A glutamate projects from one helix of the target, a DUF2267 domain-containing protein from the PVC group, and places a negative charge in a site that also holds leucines, phenylalanines and a proline. The design set against this mixed surface was a helical minibinder of 85 residues. All structures and binding effects described here were computed, and none was measured.

Target sequence: MQRTEVKVIETTVQKTNFWLKELSEHMGWSDQHLSYIALRAVLHALRDRLPIEVVAKLGAQLPMLIRGIYYEGWVPAHTPIKVHRLEDFLSLVANYLGNDLLFSEIAQLTKNVFIVMENHLTEGEIDHLKKVLPGPITSFFSP

Starting binder: SLTPEEQKKREFVKQITKLMIELVPQTDNALWFFNVIEQTVKRYRPYMDPEAADEALRRVDEAIARKGTGDDARAILEYMLKSLE

A model of the two together, with the target as the first chain:
Amino acid sequence: MQRTEVKVIETTVQKTNFWLKELSEHMGWSDQHLSYIALRAVLHALRDRLPIEVVAKLGAQLPMLIRGIYYEGWVPAHTPIKVHRLEDFLSLVANYLGNDLLFSEIAQLTKNVFIVMENHLTEGEIDHLKKVLPGPITSFFSP
Amino acid sequence: SLTPEEQKKREFVKQITKLMIELVPQTDNALWFFNVIEQTVKRYRPYMDPEAADEALRRVDEAIARKGTGDDARAILEYMLKSLE
Repeated sequence: MQRTEVKVIETTVQKTNFWLKELSEHMGWSDQHLSYIALRAVLHALRDRLPIEVVAKLGAQLPMLIRGIYYEGWVPAHTPIKVHRLEDFLSLVANYLGNDLLFSEIAQLTKNVFIVMENHLTEGEIDHLKKVLPGPITSFFSP
Repeated sequence: SLTPEEQKKREFVKQITKLMIELVPQTDNALWFFNVIEQTVKRYRPYMDPEAADEALRRVDEAIARKGTGDDARAILEYMLKSLE
């Protein structure tokens, strides 16, 4: 008789790896650790920019392990950070990347994380994000 | 002639360049774009025509010195895109 591992834990690991592989394919990266860093940075920037109720709604639609990454280190009392311009949002992403290695790719990696989110989140949730984010930032979503 | 991997890197630089062209009108912070262009050229130089890479960097330095605008950033990016065709 086989001992069964907790399937929800296996599933969330598999979903997380799928998101990372998808991002790696878009970026042309062979190292999925870069995809993890990029995904984490963009999710943290979004979390800190969104109104708290929208942070919660987005979190509810993320796979469980990705939700854990998304909430890691969050200080809700500082949310939302007032960011309106494109370069200010990308600077926030850069701060979460933690070094200059991906600065040349900053806009492209942000766009590709938004594409991966579009591929996995409901159209209703994406439409909601578009309504609460500044126009320059929503330009990263597909038209 | 480029290897398949080098060709992929060159195509990726083309994608970055196209995206930056789309983003220039979204902001009035030209210096930010000049810095991104500079880092892009330095990082991806092995996959670019060396003379085009040097010219792009020269144009970036010149544009920064004269406090250039988004139009200058777009012009540099369009030059880079042409050189990557």

That glutamate, the target's Glu105, initially formed a salt bridge with binder Arg43 and a hydrogen bond with binder Tyr44, both on helix 2. From the same helix, Val36 and Gln39 lay against target Phe103, and Trp32 against target Glu87, Leu90 and Ile106. Helix 1 presented Phe12, Leu19, Leu23 and Gln26, while Thr27 and Asn29 in the connecting loop met target Glu87.

Each trial altered the working design, meaning the best one so far. Swaps and headings always refer to binder positions.

## Trial 1: Leu23 and Arg43

Together, p.Leu23Val and p.Arg43Glu ranked far lower than the starting design. No reliable binding pose emerged. Leu23 had rested on target Leu86 and Phe140, which the shorter valine may not reach, and glutamate at 43 replaced the salt-bridge partner of target Glu105 with a like charge. Either swap could have been responsible.

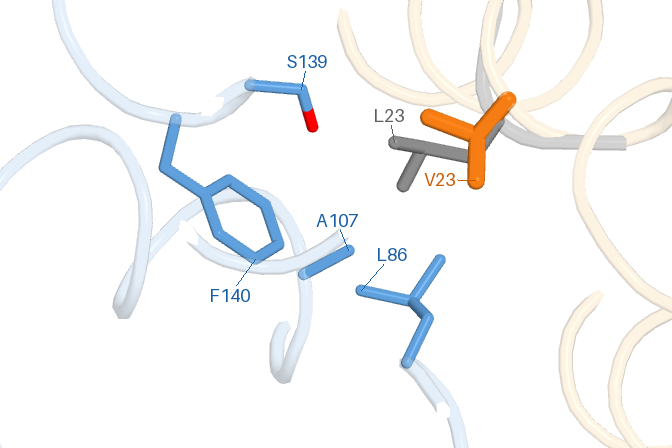
The p.Leu23Val variant is laid onto the earlier pose near target Leu86 and Phe140, with the old side chain gray, the new one orange and target residues blue. These views use one predicted model apiece and draw its polar contacts as dashes; the discussion ignores those that don't recur across predictions.

## Trial 2: Met20 and Arg43

Pairing p.Met20Phe with p.Arg43Glu had a strongly negative predicted effect. Met20, on helix 1, had made no consistent target contact, and the variant could not be placed with confidence. Repulsion from target Glu105 would explain both this trial and the previous one, although the charge reversal was not tested alone.

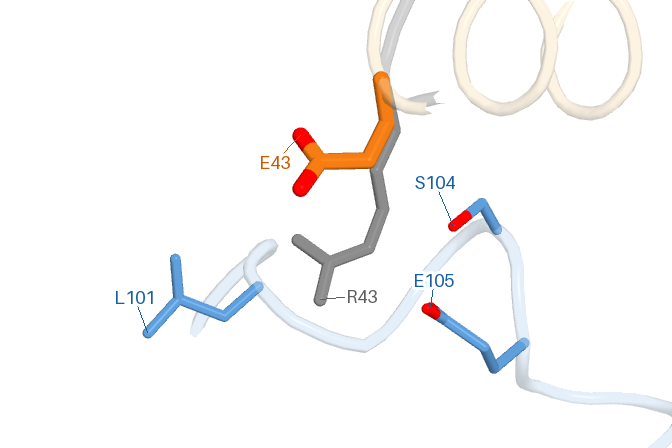
The p.Arg43Glu variant is overlaid on the earlier pose beside target Leu101, Ser104 and Glu105.

## Trial 3: Ile16 and Leu19

With p.Ile16Val and p.Leu19Val, the design ranked much lower. Ile16 had only grazed target Ser104, Glu105 and Gln108, whereas Leu19 had nestled against target Ala107, Gln108 and Lys111. Each swap removed a carbon from the binding face of helix 1. The pose became uncertain, perhaps because that face no longer filled the available space.

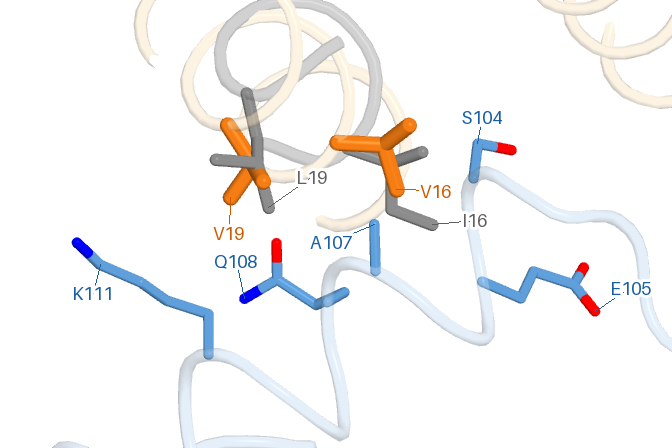
The p.Ile16Val and p.Leu19Val swaps appear with target Ser104, Glu105, Ala107, Gln108 and Lys111.

## Trial 4: Phe12

The single swap p.Phe12Tyr left the ranking essentially unchanged. Phenylalanine had touched target Met27, Glu105 and Gln108, and tyrosine kept only Glu105. Binder Ile16, Gln26 and Trp32 gained contacts with target Ser104, Ser139 and Leu86, respectively, while binder Val36 and Gln39 left target Phe103. Gains and losses may have balanced, and the working design kept phenylalanine.

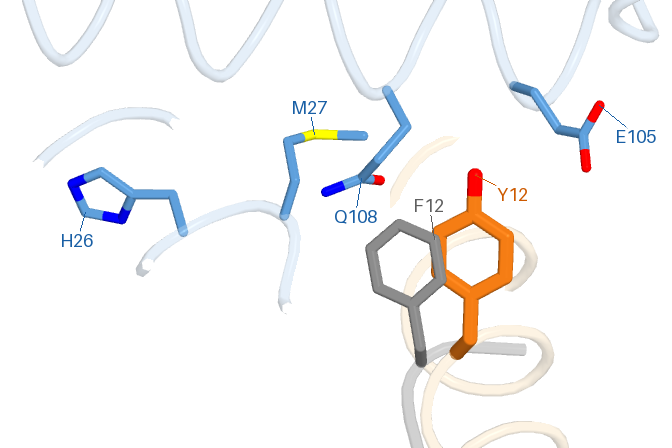
The p.Phe12Tyr swap is shown among target His26, Met27, Glu105 and Gln108.

## Trial 5: Ile16, Gln26 and Val36

The predicted effect of p.Ile16Val, p.Gln26Glu and p.Val36Lys was large and negative. Besides shortening position 16, the swaps put charges where Gln26 had met target Pro136 and Val36 had met target Phe103. Charged groups are costly to strip of water against nonpolar surfaces, which may explain why no dependable pose remained.

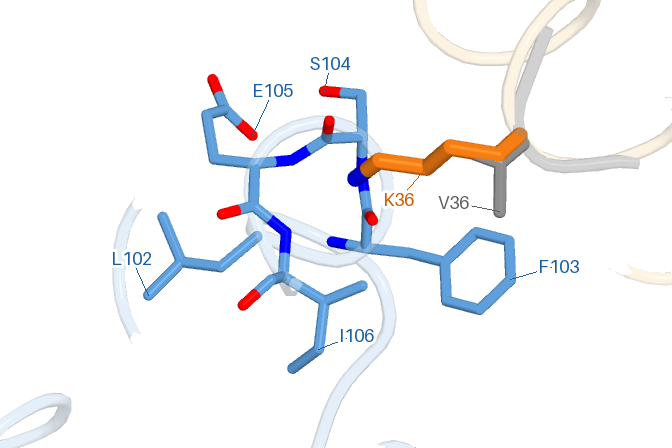
The p.Val36Lys variant is superimposed on the earlier pose beside target Leu102 through Ile106.

## Trial 6: Gln15, Leu23 and Val36

A variant carrying p.Gln15Arg, p.Leu23Met and p.Val36Ile ranked far below the working design. Gln15, on helix 1, had just brushed target Gln108, and arginine added length and charge there. The other swaps kept hydrophobic side chains facing target Leu86, Phe140 and Phe103 but changed their shapes. With the placement unresolved, the cause could not be singled out.

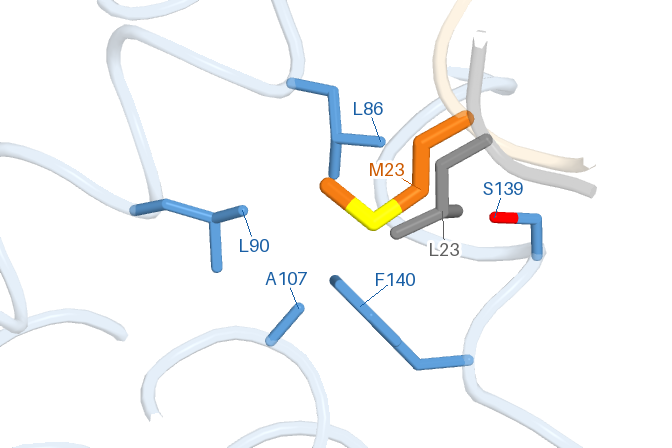
The p.Leu23Met swap is drawn with target Leu86, Leu90, Ala107 and Phe140.

## Trial 7: Trp32

On its own, p.Trp32Ile had a sharply negative predicted effect. The indole ring had spanned target Glu87, Leu90 and Ile106, and without it the model found no convincing pose. Isoleucine is also hydrophobic, so the broad, flat shape of tryptophan probably mattered.

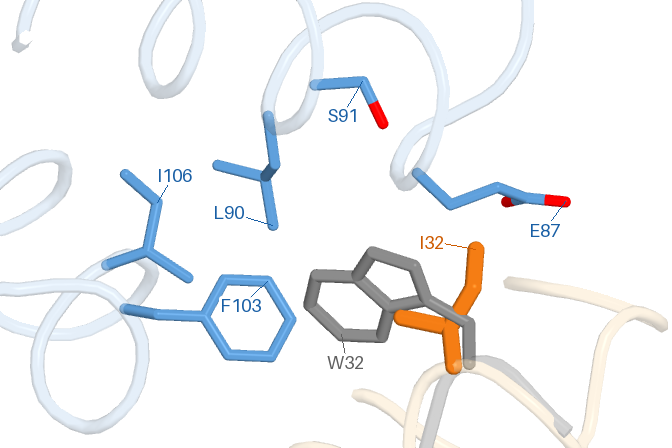
The p.Trp32Ile variant is laid onto the earlier pose among target Glu87, Leu90, Phe103 and Ile106.

## Trial 8: Leu19

The design ranked far lower with p.Leu19Glu. A salt bridge to target Lys111 was conceivable, but no trustworthy complex was obtained. Leucine had packed against that lysine along with target Ala107 and Gln108, presumably using their carbon-rich portions. A nearby charge does not necessarily make a pocket suitable for the opposite charge.

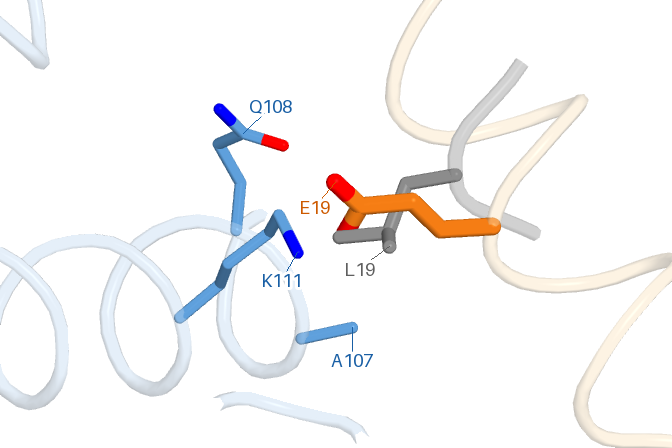
The p.Leu19Glu swap is shown with target Ala107, Gln108 and Lys111.

## Trial 9: Thr27

For p.Thr27Ser the predicted effect was positive, and this variant became the working design. Serine preserved the loop's hydrogen bond to target Glu87, and binder Trp32 gained one to target Ser91. Losing the methyl group may have let the loop and the nearby tryptophan settle more comfortably.

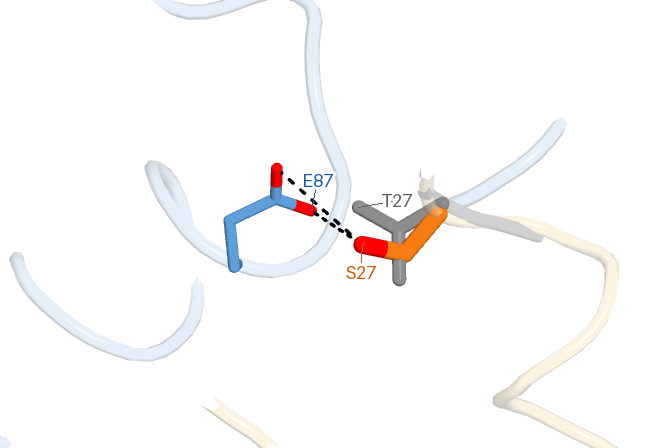
The p.Thr27Ser swap is shown beside target Glu87.

## Trial 10: Phe12

Introducing p.Phe12Asp lowered the ranking. Aspartate gave up the ring's contacts with target Glu105 and Gln108 and scarcely reached target Met27. Binder Lys8 picked up target Gly28, but binder Arg43 and Tyr44 lost their packing on Glu105, as did Trp32 on target Phe103. A short acid probably covered this patch poorly and may have repelled Glu105.

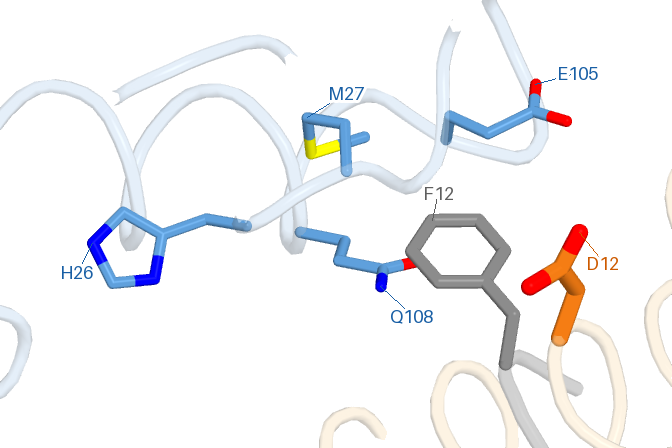
The p.Phe12Asp swap appears with target His26, Met27, Glu105 and Gln108.

## Trial 11: Leu19, Leu23 and Gln26

Combining p.Leu19Arg, p.Leu23Tyr and p.Gln26Tyr gave a large negative predicted effect. Arginine brought positive charge toward target Lys111, while tyrosines replaced the side chains facing target Leu86 and Phe140 and, farther along, Pro136. Repulsion or crowding could account for the lack of a credible pose, but the result judged no swap individually.

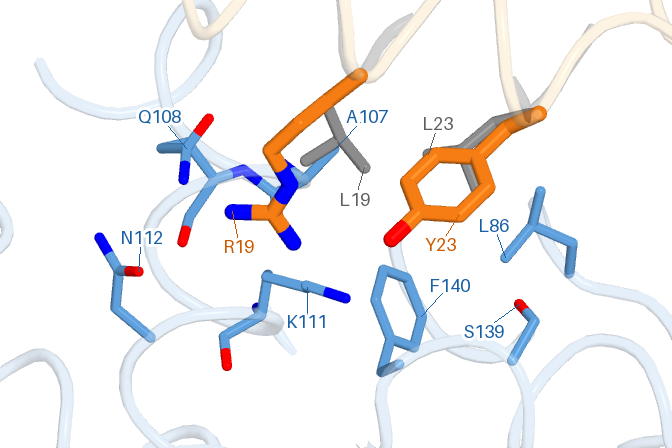
The p.Leu19Arg and p.Leu23Tyr swaps are overlaid on the earlier pose near target Leu86, Ala107, Lys111 and Phe140.

## Trial 12: Gln15

The variant with p.Gln15Tyr ranked much lower. Glutamine had made only glancing contact with target His26 and Gln108, so lost contacts hardly explain why the pose became unreliable. The rigid ring may simply have lacked room.

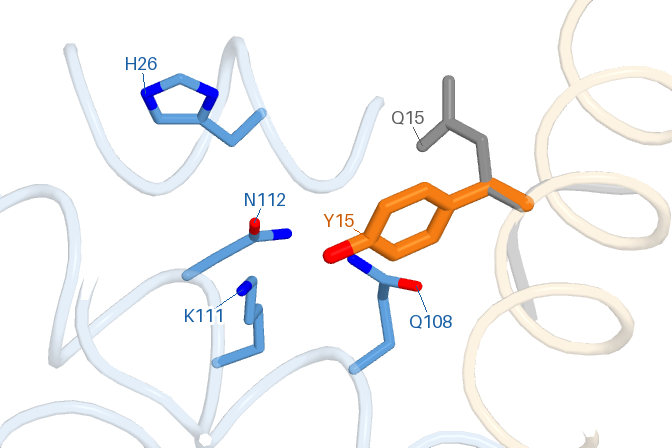
The p.Gln15Tyr variant is placed on the earlier pose beside target His26, Gln108, Lys111 and Asn112.

## Trial 13: Ile16, Leu23 and Trp32

A strongly negative predicted effect followed p.Ile16Tyr, p.Leu23Trp and p.Trp32Leu. Two large rings entered the binding face of helix 1, while helix 2 lost the indole that had touched target Glu87, Leu90, Phe103 and Ile106 and hydrogen-bonded to Ser91. The complex could not be modelled with confidence. This agreed with trial 7, although crowding at 16 or 23 may have contributed.

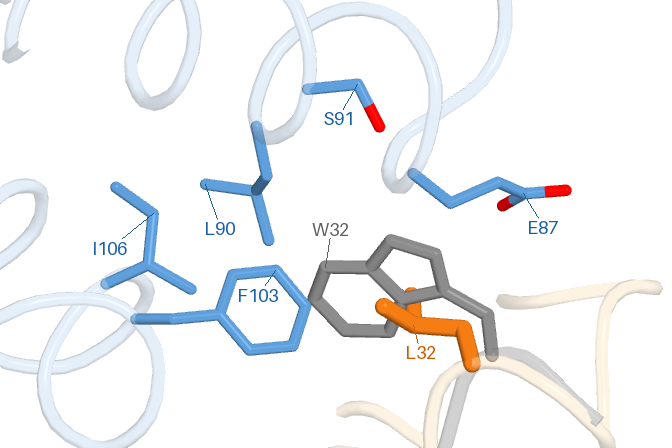
The p.Trp32Leu variant is laid onto the earlier pose with target Glu87, Leu90, Ser91, Phe103 and Ile106.

## Trial 14: Gln39

With p.Gln39Trp, the design ranked lower. Tryptophan lay against target Phe103 just as glutamine had, so the larger side chain found no additional partner. The contacts did not explain the decline.

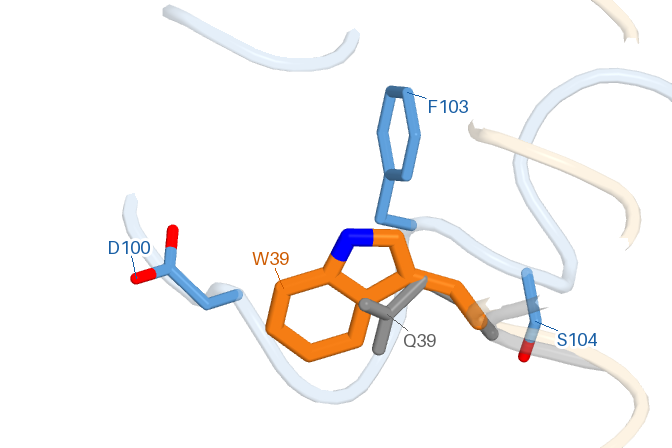
The p.Gln39Trp swap is drawn beside target Asp100, Phe103 and Ser104.

## Trial 15: Phe12 and Thr40

The pair p.Phe12Val and p.Thr40Ser ranked far lower. Valine retained only a faint contact with target Met27 and none with target Glu105 or Gln108. On helix 2, serine skimmed target Ser104 much as threonine had. The visible loss was at position 12, again suggesting that a short side chain fell short there, though a cost at 40 could not be excluded.

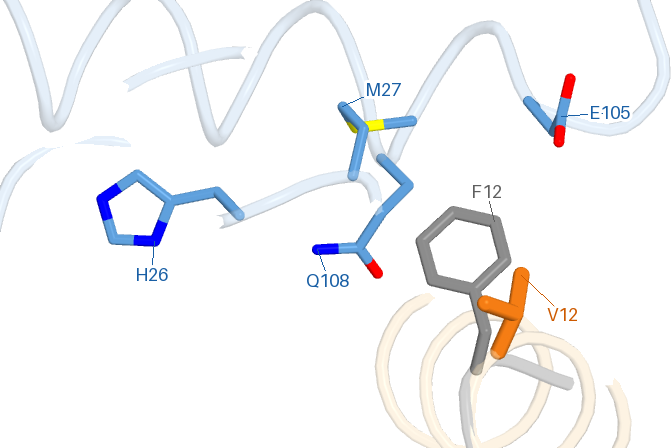
The p.Phe12Val swap is shown with target His26, Met27, Glu105 and Gln108.

## Trial 16: Phe12 and Gln26

Together, p.Phe12Met and p.Gln26Tyr had a positive predicted effect, and both entered the working design. Methionine, long and flexible, held on to target Met27 alone, while binder Ile16 now pressed against target Glu105. Tyrosine covered target Ser139 as well as Pro136, a plausible fit because aromatic rings stack well on proline. The gain came despite binder Trp32 losing its hold on target Ser91, Phe103 and Ile106, and it could not be assigned to either swap. Tyr26 had also appeared in trial 11, a reminder that a poorly ranked combination can contain a usable residue.

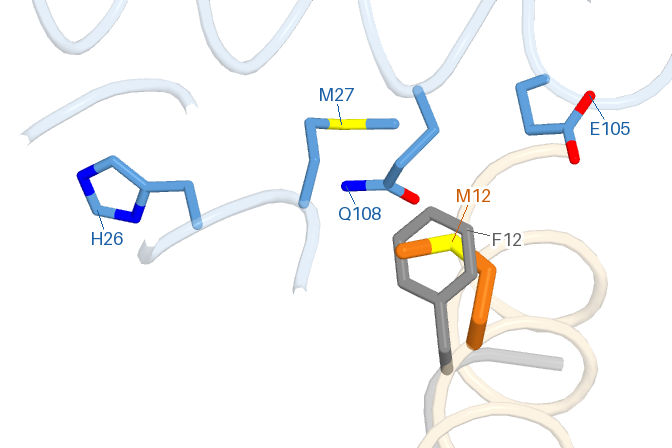
The p.Phe12Met swap appears among target His26, Met27, Glu105 and Gln108.

## Trial 17: Asn29, Phe33 and Gly70

The design ranked higher with p.Asn29Ser, p.Phe33Met and p.Gly70Leu, and all three were carried forward. Asn29 had packed against and hydrogen-bonded to target Glu87, and serine engaged it through a backbone hydrogen bond. Phe33, on helix 2, had grazed target Leu86, whereas methionine had no lasting target contact. Neither residue at 70, on helix 4, had one.

Elsewhere, binder Ile16 gained packing on target Ser104 and a backbone hydrogen bond with target Gln108, and binder Tyr26 reached target Gly135. Binder Val36 and Gln39 moved from target Phe103 to Ser104 and Leu102, respectively, and binder Arg43 lost a hydrogen bond to the backbone of target Leu101. The helices seem to have reseated, though no single swap could be credited.

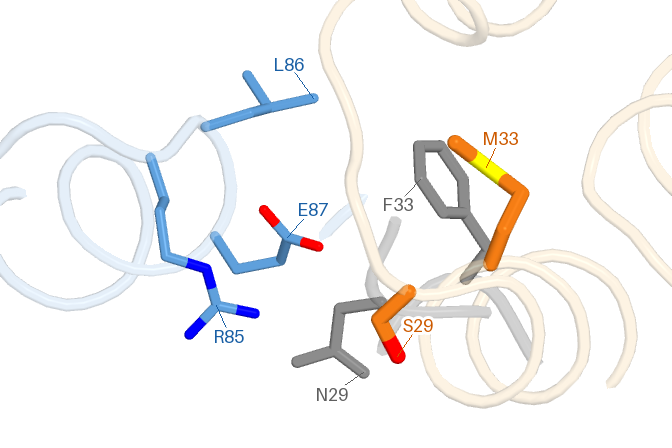
The p.Asn29Ser and p.Phe33Met swaps are shown near target Arg85, Leu86 and Glu87.

## Trial 18: Tyr26, Val36 and Gln39

Despite their modest appearance, p.Tyr26Phe, p.Val36Ile and p.Gln39Thr had a large negative predicted effect. They removed a hydroxyl from the ring lying on target Gly135, Pro136 and Ser139, added bulk against target Ser104, and shortened the side chain touching target Leu102. No well-defined pose survived. Isoleucine at 36 had also featured in trial 6, which hinted at tight space without proving it.

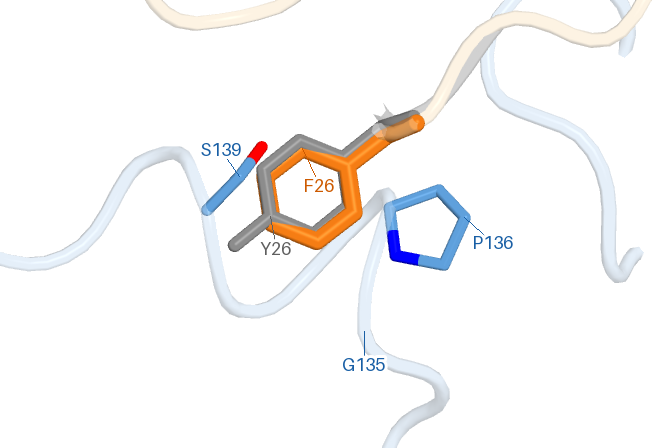
The p.Tyr26Phe variant is superimposed on the earlier pose beside target Gly135, Pro136 and Ser139.

## Trial 19: Ile16

The swap p.Ile16Thr ranked lower than the working design. Threonine still touched target Ser104 and hydrogen-bonded to target Gln108, but lost isoleucine's packing on Gln108 and Glu105. Binder Met12 also left target Met27, while binder Val36 regained target Phe103. The polar contact apparently did not make up for the smaller nonpolar surface.

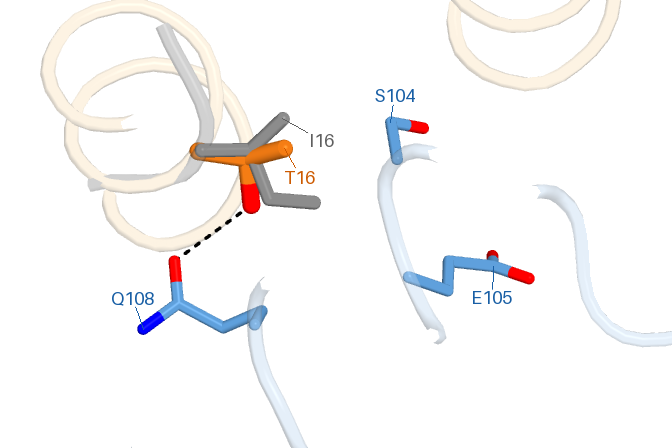
The p.Ile16Thr swap is drawn with target Ser104, Glu105 and Gln108.

## The resulting design

The best design overall came from trial 17. It ranked far higher than the start, had a confidently predicted interface, and carried p.Phe12Met, p.Gln26Tyr, p.Thr27Ser, p.Asn29Ser, p.Phe33Met and p.Gly70Leu.

Final binder: SLTPEEQKKREMVKQITKLMIELVPYSDSALWMFNVIEQTVKRYRPYMDPEAADEALRRVDEAIARKGTLDDARAILEYMLKSLE

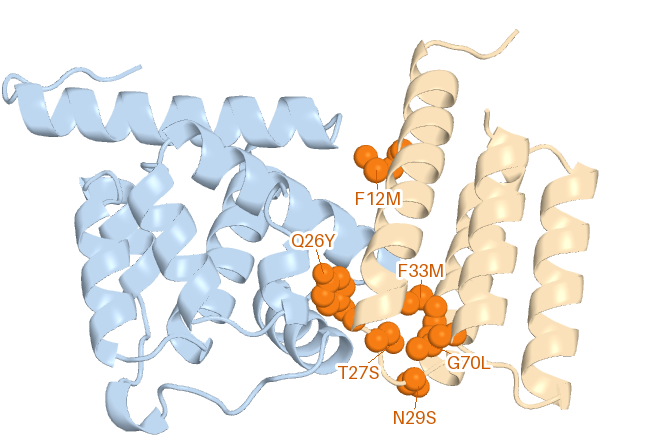
The whole final complex shows the target in pale blue, the binder in pale orange and the side chains that differ from the start as orange spheres.

## What the target asks of a binder

On helix 1, the predictions favored a well-fitted, largely nonpolar face. Position 12 accepted methionine or an aromatic ring near target Met27. Isoleucine suited 16, against target Ser104, Glu105 and Gln108, and leucine suited 19, against target Ala107, Gln108 and Lys111. Leu23 covered target Leu86 and Phe140, and Tyr26 covered target Pro136 and its neighbours, although both were varied only in combinations.

In the loop, the favored design used small polar serines at 27 and 29 to hydrogen-bond with target Glu87, while binder Asp28 paired with target Arg85. On helix 2, it needed the broad ring of Trp32 over target Glu87, Leu90 and Phe103. It also kept a compact Val36, a Thr40 hydrogen-bonded to target Ser104, and Arg43 and Tyr44 as charged and hydrogen-bonding partners for target Glu105.

Single swaps argued against acids at 12 or 19, large rings at 15 or 39, threonine at 16 and isoleucine at 32. Combined swaps cast less certain doubt on valine at 12, 16 or 19, on resizing 23 or 36, and on a negative charge at 43.